Researcher: How does a nanobody grip a surface where oily side chains are interspersed with lysines and backbone groups that want hydrogen bonds? The target is a 3-hydroxyacyl-[acyl-carrier-protein] dehydratase from Aureispira.

Target sequence: MLQGDFFSLTQQNITENTIDSQISLMVDHSIYQGHFPQQPVVPGVCMMQILAELTTEALGKKVRLKKAQQVKFLIPIVPQKNPDLQVKIKYATNDNGTLKITGSIHSEELTFFKFKGTLA

Starting nanobody: EVQLVESGGGLVRAGGSLRLSCAASLRNESDIIQAMGWFRQDPGKEREFVAAIFWGSGYTSYPDSVKGRFTISKDNARNAVYLQMNNLKPEDTAVYYCAVEVVDLVPLKPSVYWGQGTQVTVSS

Modelled complex:
Amino acid sequence: MLQGDFFSLTQQNITENTIDSQISLMVDHSIYQGHFPQQPVVPGVCMMQILAELTTEALGKKVRLKKAQQVKFLIPIVPQKNPDLQVKIKYATNDNGTLKITGSIHSEELTFFKFKGTLA
Amino acid sequence: EVQLVESGGGLVRAGGSLRLSCAASLRNESDIIQAMGWFRQDPGKEREFVAAIFWGSGYTSYPDSVKGRFTISKDNARNAVYLQMNNLKPEDTAVYYCAVEVVDLVPLKPSVYWGQGTQVTVSS
Repeated sequence: MLQGDFFSLTQQNITENTIDSQISLMVDHSIYQGHFPQQPVVPGVCMMQILAELTTEALGKKVRLKKAQQVKFLIPIVPQKNPDLQVKIKYATNDNGTLKITGSIHSEELTFFKFKGTLA
Repeated sequence: EVQLVESGGGLVRAGGSLRLSCAASLRNESDIIQAMGWFRQDPGKEREFVAAIFWGSGYTSYPDSVKGRFTISKDNARNAVYLQMNNLKPEDTAVYYCAVEVVDLVPLKPSVYWGQGTQVTVSS
């Protein structure tokens, strides 16, 4: 679980099928001392896990990533430069009860990450 | 199994150039490349970072020791990266390893895979 360790949730609003969250990164987290690449950037697994955790928080039910239809790592997130992030998730329930989501992580005008996939 | 096939190493005089190539074979469609890159290692020393390229954005990263001399590039269709090494110095002599960071989705985790290495020797 990344919330409370890797990031903190500072604000979350749900409007229709859109979850808007504001988060703050723990910029001194030991995960940034990883070997590859040799830069302190948010790992891709963490960006995807953040989407799953924020969806779980907003909907009050535990969901996990099951499929990735589209994953775009647009700009590396350097925690010291962009510790405060905005996460937008749009969701819809499939006929089989799973959730199809479109997620993005951004700061002001920069978009760092885009995702389209399925949670269940 | 993720496999990396490196090529392009060899012997070159100081001031010369070499181009390394590396192609990744992924296990399945759920494997997502986050980044690929190159590391190098002399016998008895720790592996040194040389270059990385982020798969989506094309952002590149280099240490000061090679900045301006080495250029990493990618070919998304082939899942391949290339390292153009210019103005080579004897200090660049090493075994060069290709690496790929793959994001596994189920379970969600990162994995780094390494090639077997290709020798680069720069003679005075």

Modeller: The structures and binding effects are all computed, not measured, and may be mistaken. Numbering runs sequentially along each chain, with no antibody scheme. Initially, the binder's CDR1 meets target Phe36 and Phe73, CDR2 lies along the loops around Pro37 and Pro76, and CDR3 covers the helix bearing Val45 and Met48 and a neighbouring strand.

Researcher: Does the L105P mutant gain or lose affinity relative to the starting design?

Modeller: It is predicted to lose affinity. Binder Leu105 rests against target Lys67 and Ala68; proline keeps Ala68 but trades Lys67 for Met48. Its ring restricts the backbone, which may suit CDR3 poorly.

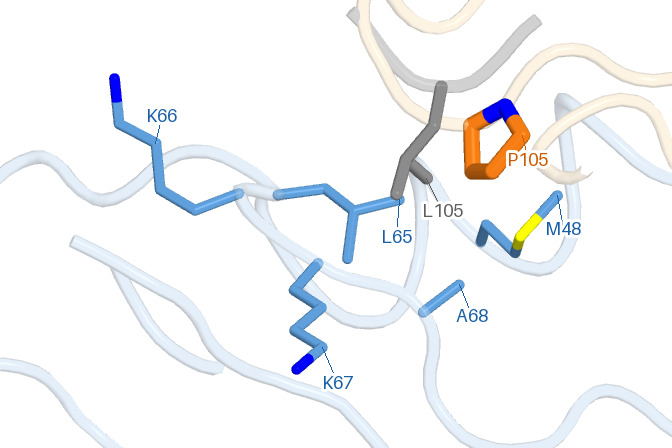
L105P near target Met48, Lys67 and Ala68, with the old side chain gray, the new one orange and target residues blue. Throughout, dashed lines are the polar contacts of just the one model drawn; the text counts only contacts that most of the models share.

Researcher: Is the combination F54E, S57D, Y59W and L108S affinity-enhancing, affinity-reducing or neutral?

Modeller: Strongly affinity-reducing in the prediction, with no reliable docking. Binder Phe54 and Leu108 originally cover nonpolar patches around target Pro76 and Val45. Polar replacements plausibly fit these badly, but the four swaps can't be separated here.

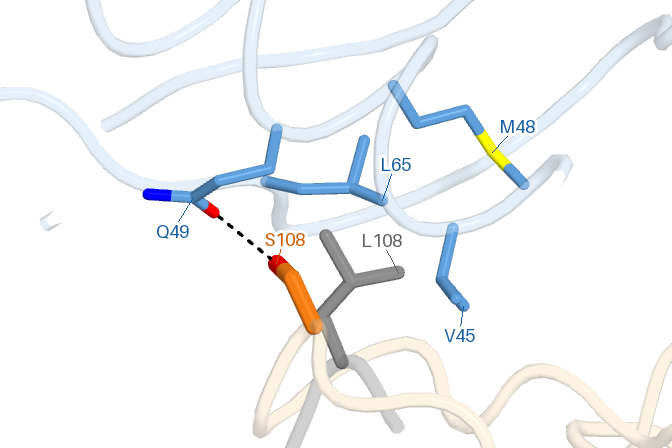
L108S with target Val45, Met48, Gln49 and Leu65.

Researcher: How would binding shift with A35V?

Modeller: It is expected to weaken. Alanine and valine both touch target Phe36, but binder Glu101 loses that ring and binder Phe54 loses target Pro37. Despite new hydrogen bonds elsewhere, the added bulk may unsettle the neighbours.

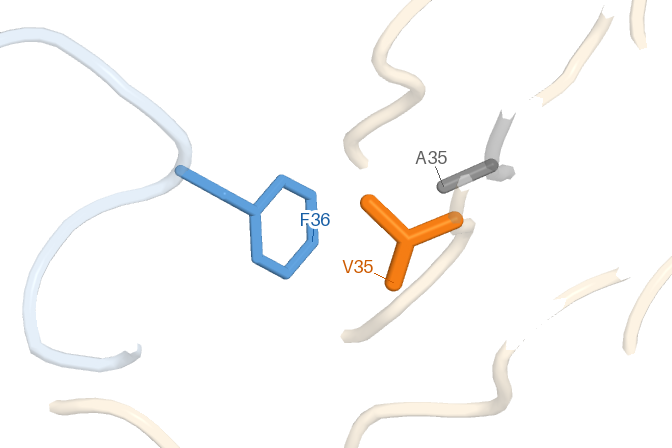
A35V beside target Phe36.

Researcher: Could L108F weaken the interaction?

Modeller: Yes, severely, according to the model. Binder Leu108 nestles among target Val45, Met48, Gln49 and Leu65, whereas the mutant finds no convincing placement. Both side chains are hydrophobic, so the ring's shape may be awkward with the surrounding loop as it stands.

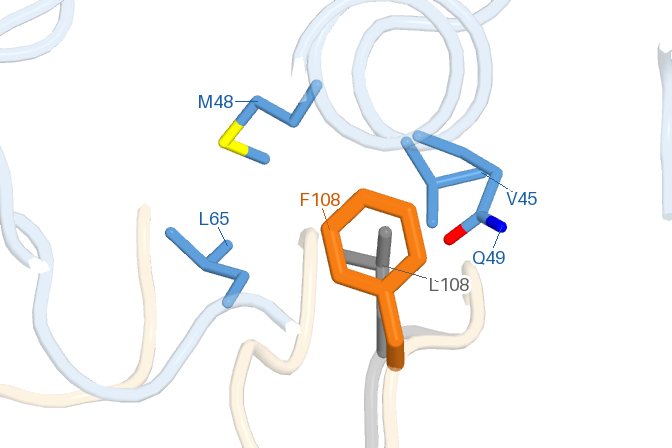
L108F among target Val45, Met48, Gln49 and Leu65.

Researcher: What affinity change is expected for L105M?

Modeller: A predicted decrease. Methionine keeps target Ala68 and reaches Met48 and Leu65, but gives up Lys67, while binder Val106 leaves target Lys66. As with proline, drifting from the lysine-bearing strand may cost more than the new contacts repay.

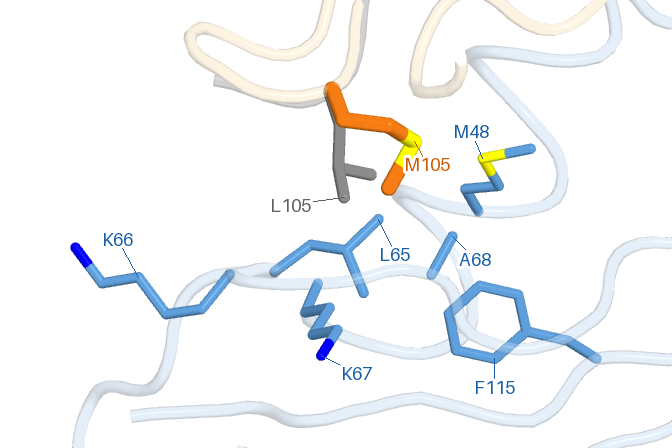
L105M near target Met48, Leu65, Lys66, Lys67 and Ala68.

Researcher: How does Y59F stack up against the best design so far?

Modeller: Roughly level in computed binding. Either ring lies against target Pro76, suggesting that the hydroxyl adds little. The swap isn't kept.

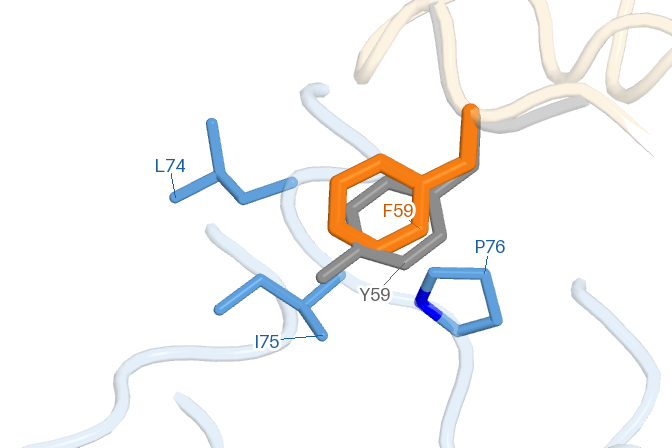
Y59F beside target Leu74, Ile75 and Pro76.

Researcher: Do I32L, S57N, V106F and L108F together gain or lose affinity?

Modeller: They lose a great deal of predicted affinity, and the docking becomes uncertain. The original residues touch target Phe73, Leu74, Lys66 and the Val45 patch. L108F alone behaves similarly, so this says little about the other swaps.

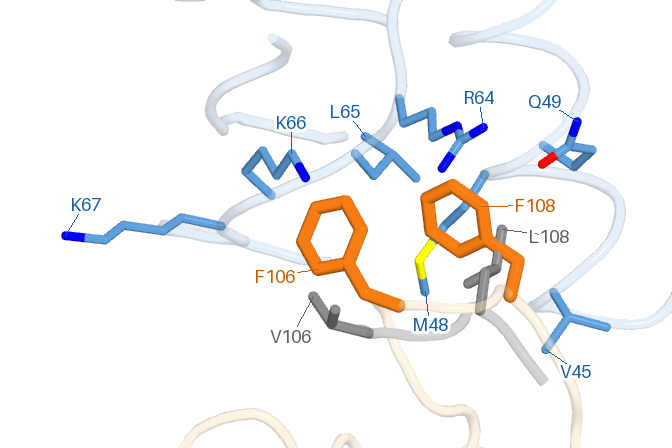
L108F and V106F, laid onto the earlier design's pose, near target Val45, Met48, Leu65 and Lys66.

Researcher: How would you categorise S57V?

Modeller: Affinity-neutral, as modelled. Binder Ser57 touches target Leu74 and forms a backbone-to-backbone hydrogen bond with Phe73. Valine loses the bond but stays against Leu74, where its greasier side chain may compensate. Serine remains.

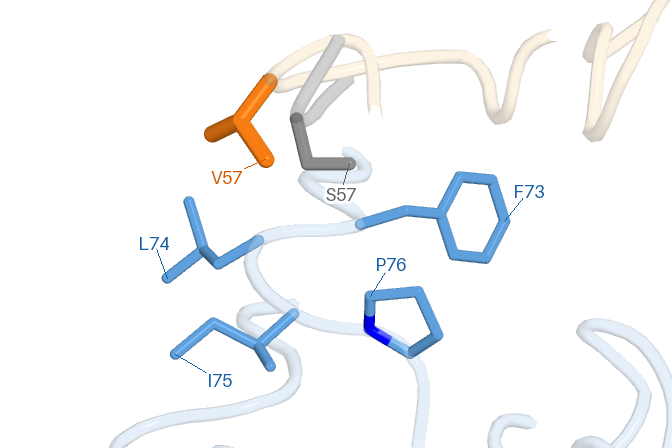
S57V alongside target Phe73 and Leu74.

Researcher: What happens to binding with I32V, A52Y, G56Y and S57M?

Modeller: It is predicted to weaken. Binder Tyr56 spreads over target Lys72, Phe73 and Leu74, and binder Tyr52 trades target Pro37 for Phe36 and Gln39. However, the shorter Val32 loses target Val71, Met57 lacks serine's backbone bond, and binder Phe54 leaves target Pro37 and Val41. The added rings may displace useful contacts, though no swap is isolated.

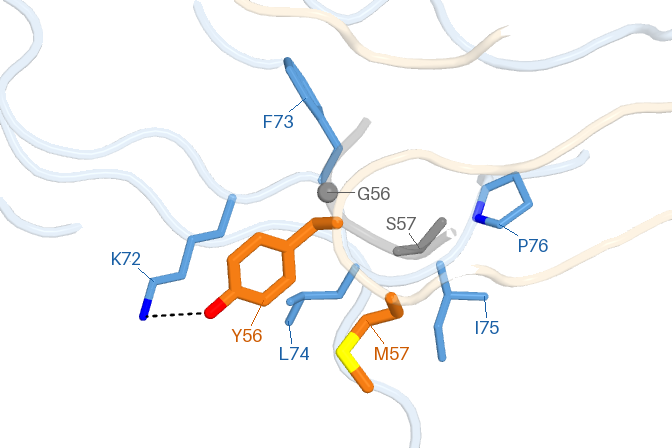
S57M and G56Y along target Lys72, Phe73 and Leu74.

Researcher: Could L108S alone weaken the interaction?

Modeller: Yes, the predicted loss is large, with no trustworthy binding arrangement. Small, polar serine presumably cannot cover target Val45, Met48 and Leu65 as leucine does. This swap could by itself account for the earlier result with F54E, S57D and Y59W.

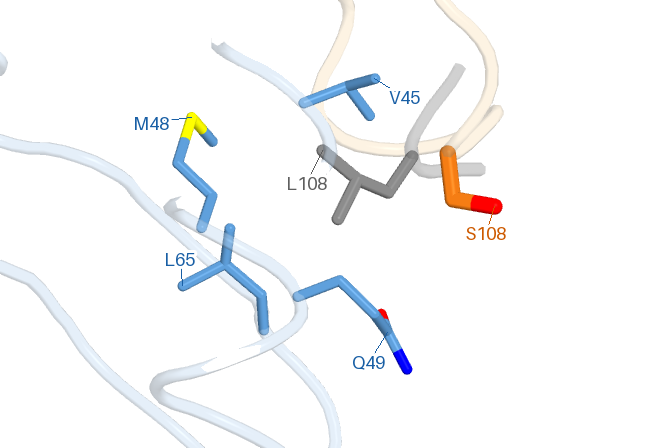
L108S facing target Val45, Met48, Gln49 and Leu65.

Researcher: What is the expected affinity change for F54W?

Modeller: None to speak of in the prediction. Binder Phe54 spans target Pro37, Val41 and Pro76; tryptophan retains only Pro76. Binder Gly56 takes over Ser57's backbone bond to target Phe73, and Ser57 bonds to Leu74's backbone, perhaps offsetting the loss. The starting design stays.

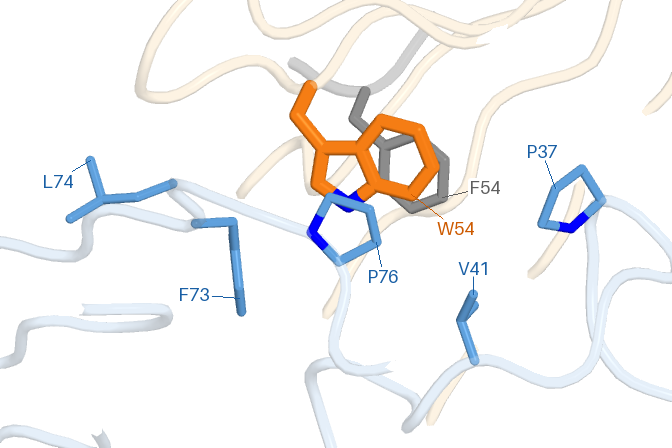
F54W near target Pro37, Val41, Phe73 and Pro76.

Researcher: Where does the mutant with A35D, G56F, L108H and P110V stand against the best design so far?

Modeller: Far behind in predicted binding, without a dependable pose. It puts a charge where alanine meets target Phe36, adds a ring near Phe73, and alters two binder residues that touch Val45. Any of these could contribute.

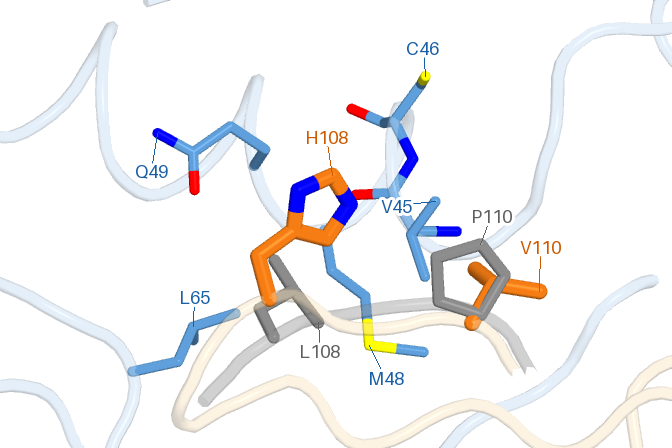
L108H and P110V, laid onto the earlier design's pose, near target Val45, Met48 and Leu65.

Researcher: Does G37I gain or lose affinity?

Modeller: The model has it losing affinity. Binder Gly37 only grazes target Phe36, while isoleucine presses against it. But binder Glu101 moves from Phe36 to His35, and binder Phe54 loses target Pro37. As with A35V, extra bulk here seems to disturb existing contacts.

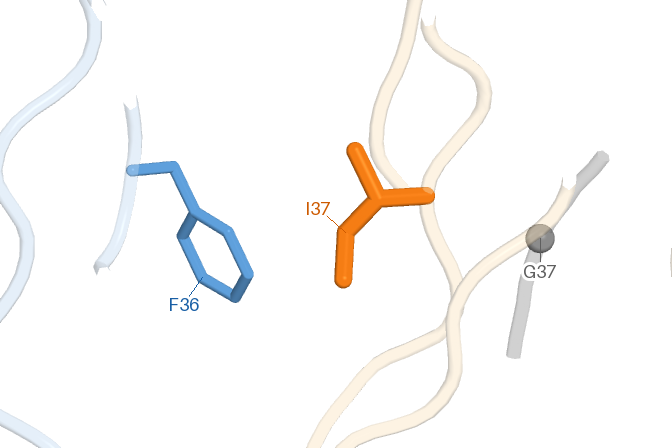
G37I next to target Phe36.

Researcher: Is L108H on its own enhancing, reducing or neutral?

Modeller: Sharply affinity-reducing by prediction, and the binder can't be placed with confidence. Histidine's polar ring is probably a poor substitute for leucine against target Val45, Met48 and Leu65.

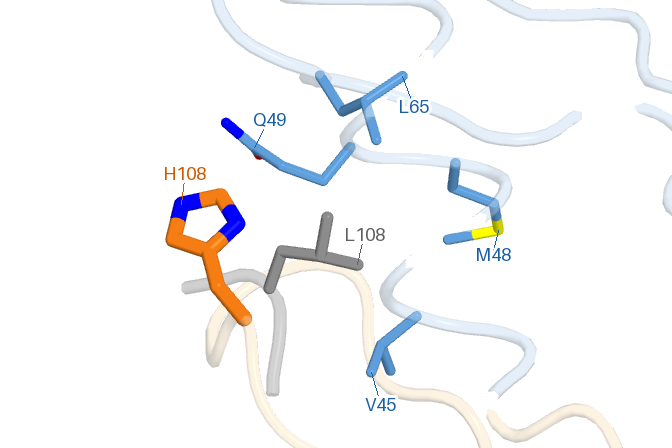
L108H amid target Val45, Met48, Gln49 and Leu65.

Researcher: How would binding shift if the binder took on G56D?

Modeller: It is predicted to strengthen. Glycine hardly reaches target Phe73, whereas aspartate lies against it and hydrogen-bonds to its backbone. A short carboxylate suits an exposed strand edge, which plausibly outweighs binder Ser57 losing contact with target Leu74. This mutant becomes the best design so far, and later swaps build on it.

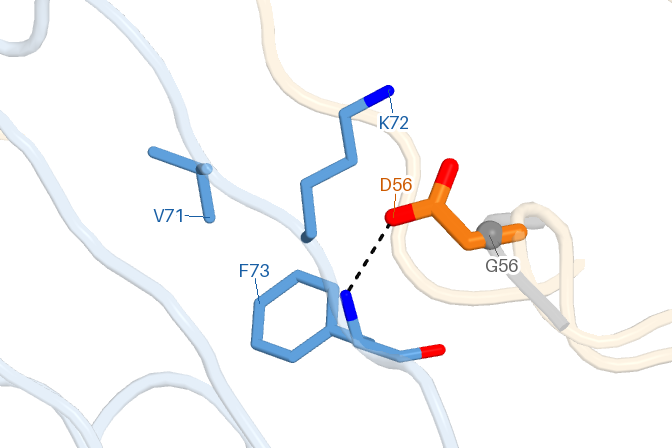
G56D beside target Val71, Lys72 and Phe73.

Researcher: With Asp56 in place, could F54W weaken the interaction?

Modeller: Yes, the model indicates it does. Tryptophan again keeps target Pro76 and loses Pro37 and Val41, but now touches Phe73, which binder Asp56 stops resting against. The two may compete in this pose, which would explain why a previously neutral swap now carries a cost.

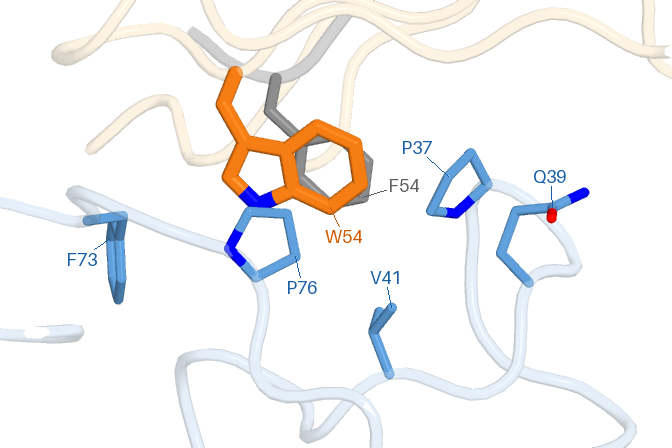
F54W near target Pro37, Val41, Phe73 and Pro76.

Researcher: What affinity change should G37S, S57K, L108I and V112I bring?

Modeller: A large computed decrease. Binder Ile108 keeps only target Leu65, losing Val45, Met48 and Gln49. Binder Ile112 and Ala99 come away from target Phe36, and Ser37 merely brushes it, though Lys57 reaches target Leu74. Thinner cover on both hydrophobic patches is a plausible cause, but no single swap can be blamed.

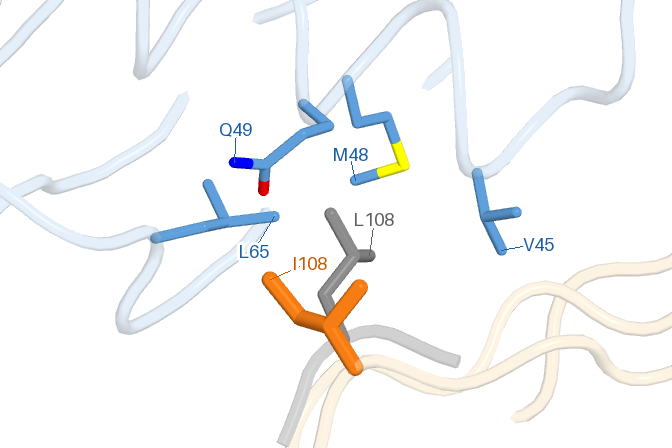
L108I with target Val45, Met48, Gln49 and Leu65.

Researcher: How does the mutant with F54W, E101L, L108F and P110D compare with the best design so far?

Modeller: It comes out ahead in predicted binding, so all four swaps are kept. The pose shifts. Binder Pro110 simply touches target Val45, whereas Asp110 settles against His35 and Pro43 too, and hydrogen-bonds to the backbone of Gly44 and Val45. Those residues begin a helix, where free backbone NH groups typically welcome a carboxylate.

Binder Leu101 offers a nonpolar side chain to target Phe36 and adds His35. Binder Phe108 keeps target Val45, Met48 and Leu65, exchanging Gln49 for Lys66 and Lys67. Binder Trp54 gives up target Pro37 but covers Val41 and the stretch from Phe73 to Pro76.

Neither F54W nor L108F helps alone, so the shifted pose may be what accommodates their rings. Asp110 could anchor it, but neither P110D nor E101L is tested separately.

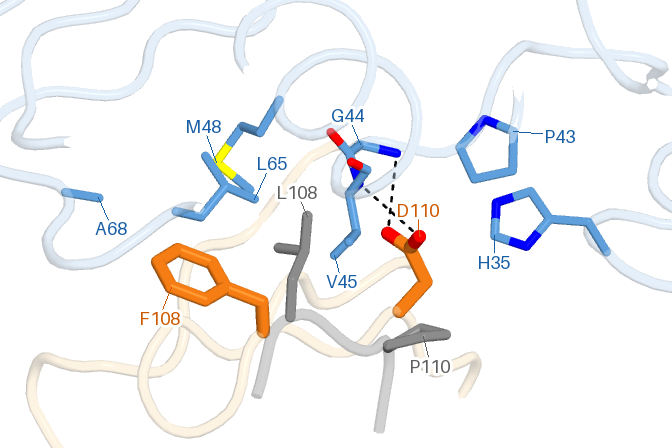
L108F and P110D near target His35, Pro43, Gly44, Val45, Met48 and Leu65.

Researcher: Which design is best overall?

Modeller: That last mutant, carrying F54W, G56D, E101L, L108F and P110D. Its interface is modelled with confidence, and its predicted binding is far better than the starting design's.

Final sequence: EVQLVESGGGLVRAGGSLRLSCAASLRNESDIIQAMGWFRQDPGKEREFVAAIWWDSGYTSYPDSVKGRFTISKDNARNAVYLQMNNLKPEDTAVYYCAVLVVDLVPFKDSVYWGQGTQVTVSS

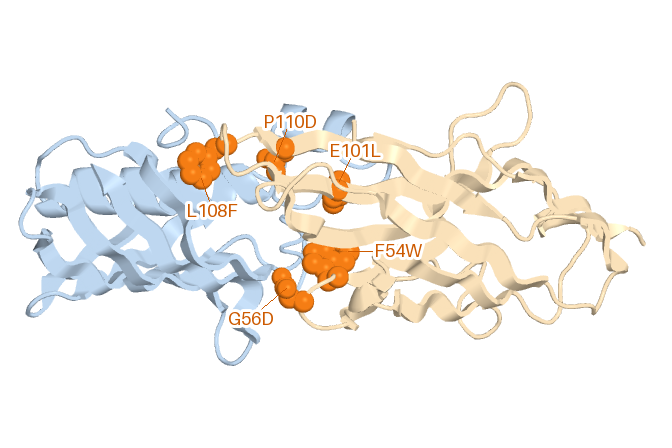
The final complex, with the target pale blue, the binder pale orange and side chains that differ from the start as orange spheres.

Researcher: What does this target want from a binder?

Modeller: The predictions favor hydrophobic cover combined with hydrogen bonds to exposed backbone. Binder position 108 needs a substantial nonpolar side chain over target Val45, Met48 and Leu65: leucine in the original pose, or phenylalanine alongside its companion swaps. An aromatic at binder position 54 covers target Val41 and Pro76, and either tyrosine or phenylalanine serves at 59. Binder Asp56, bonding to target Phe73's backbone, is the one gain shown in isolation. The favored combination also places Asp110 at the start of the target helix and Leu101 against target His35 and Phe36.

The predictions argue against serine or histidine at binder position 108, proline or methionine in place of Leu105, and bulky branched residues at 35 or 37. Larger rings at 54 and 108 are favored only in combination, so a swap is best judged together with its neighbours.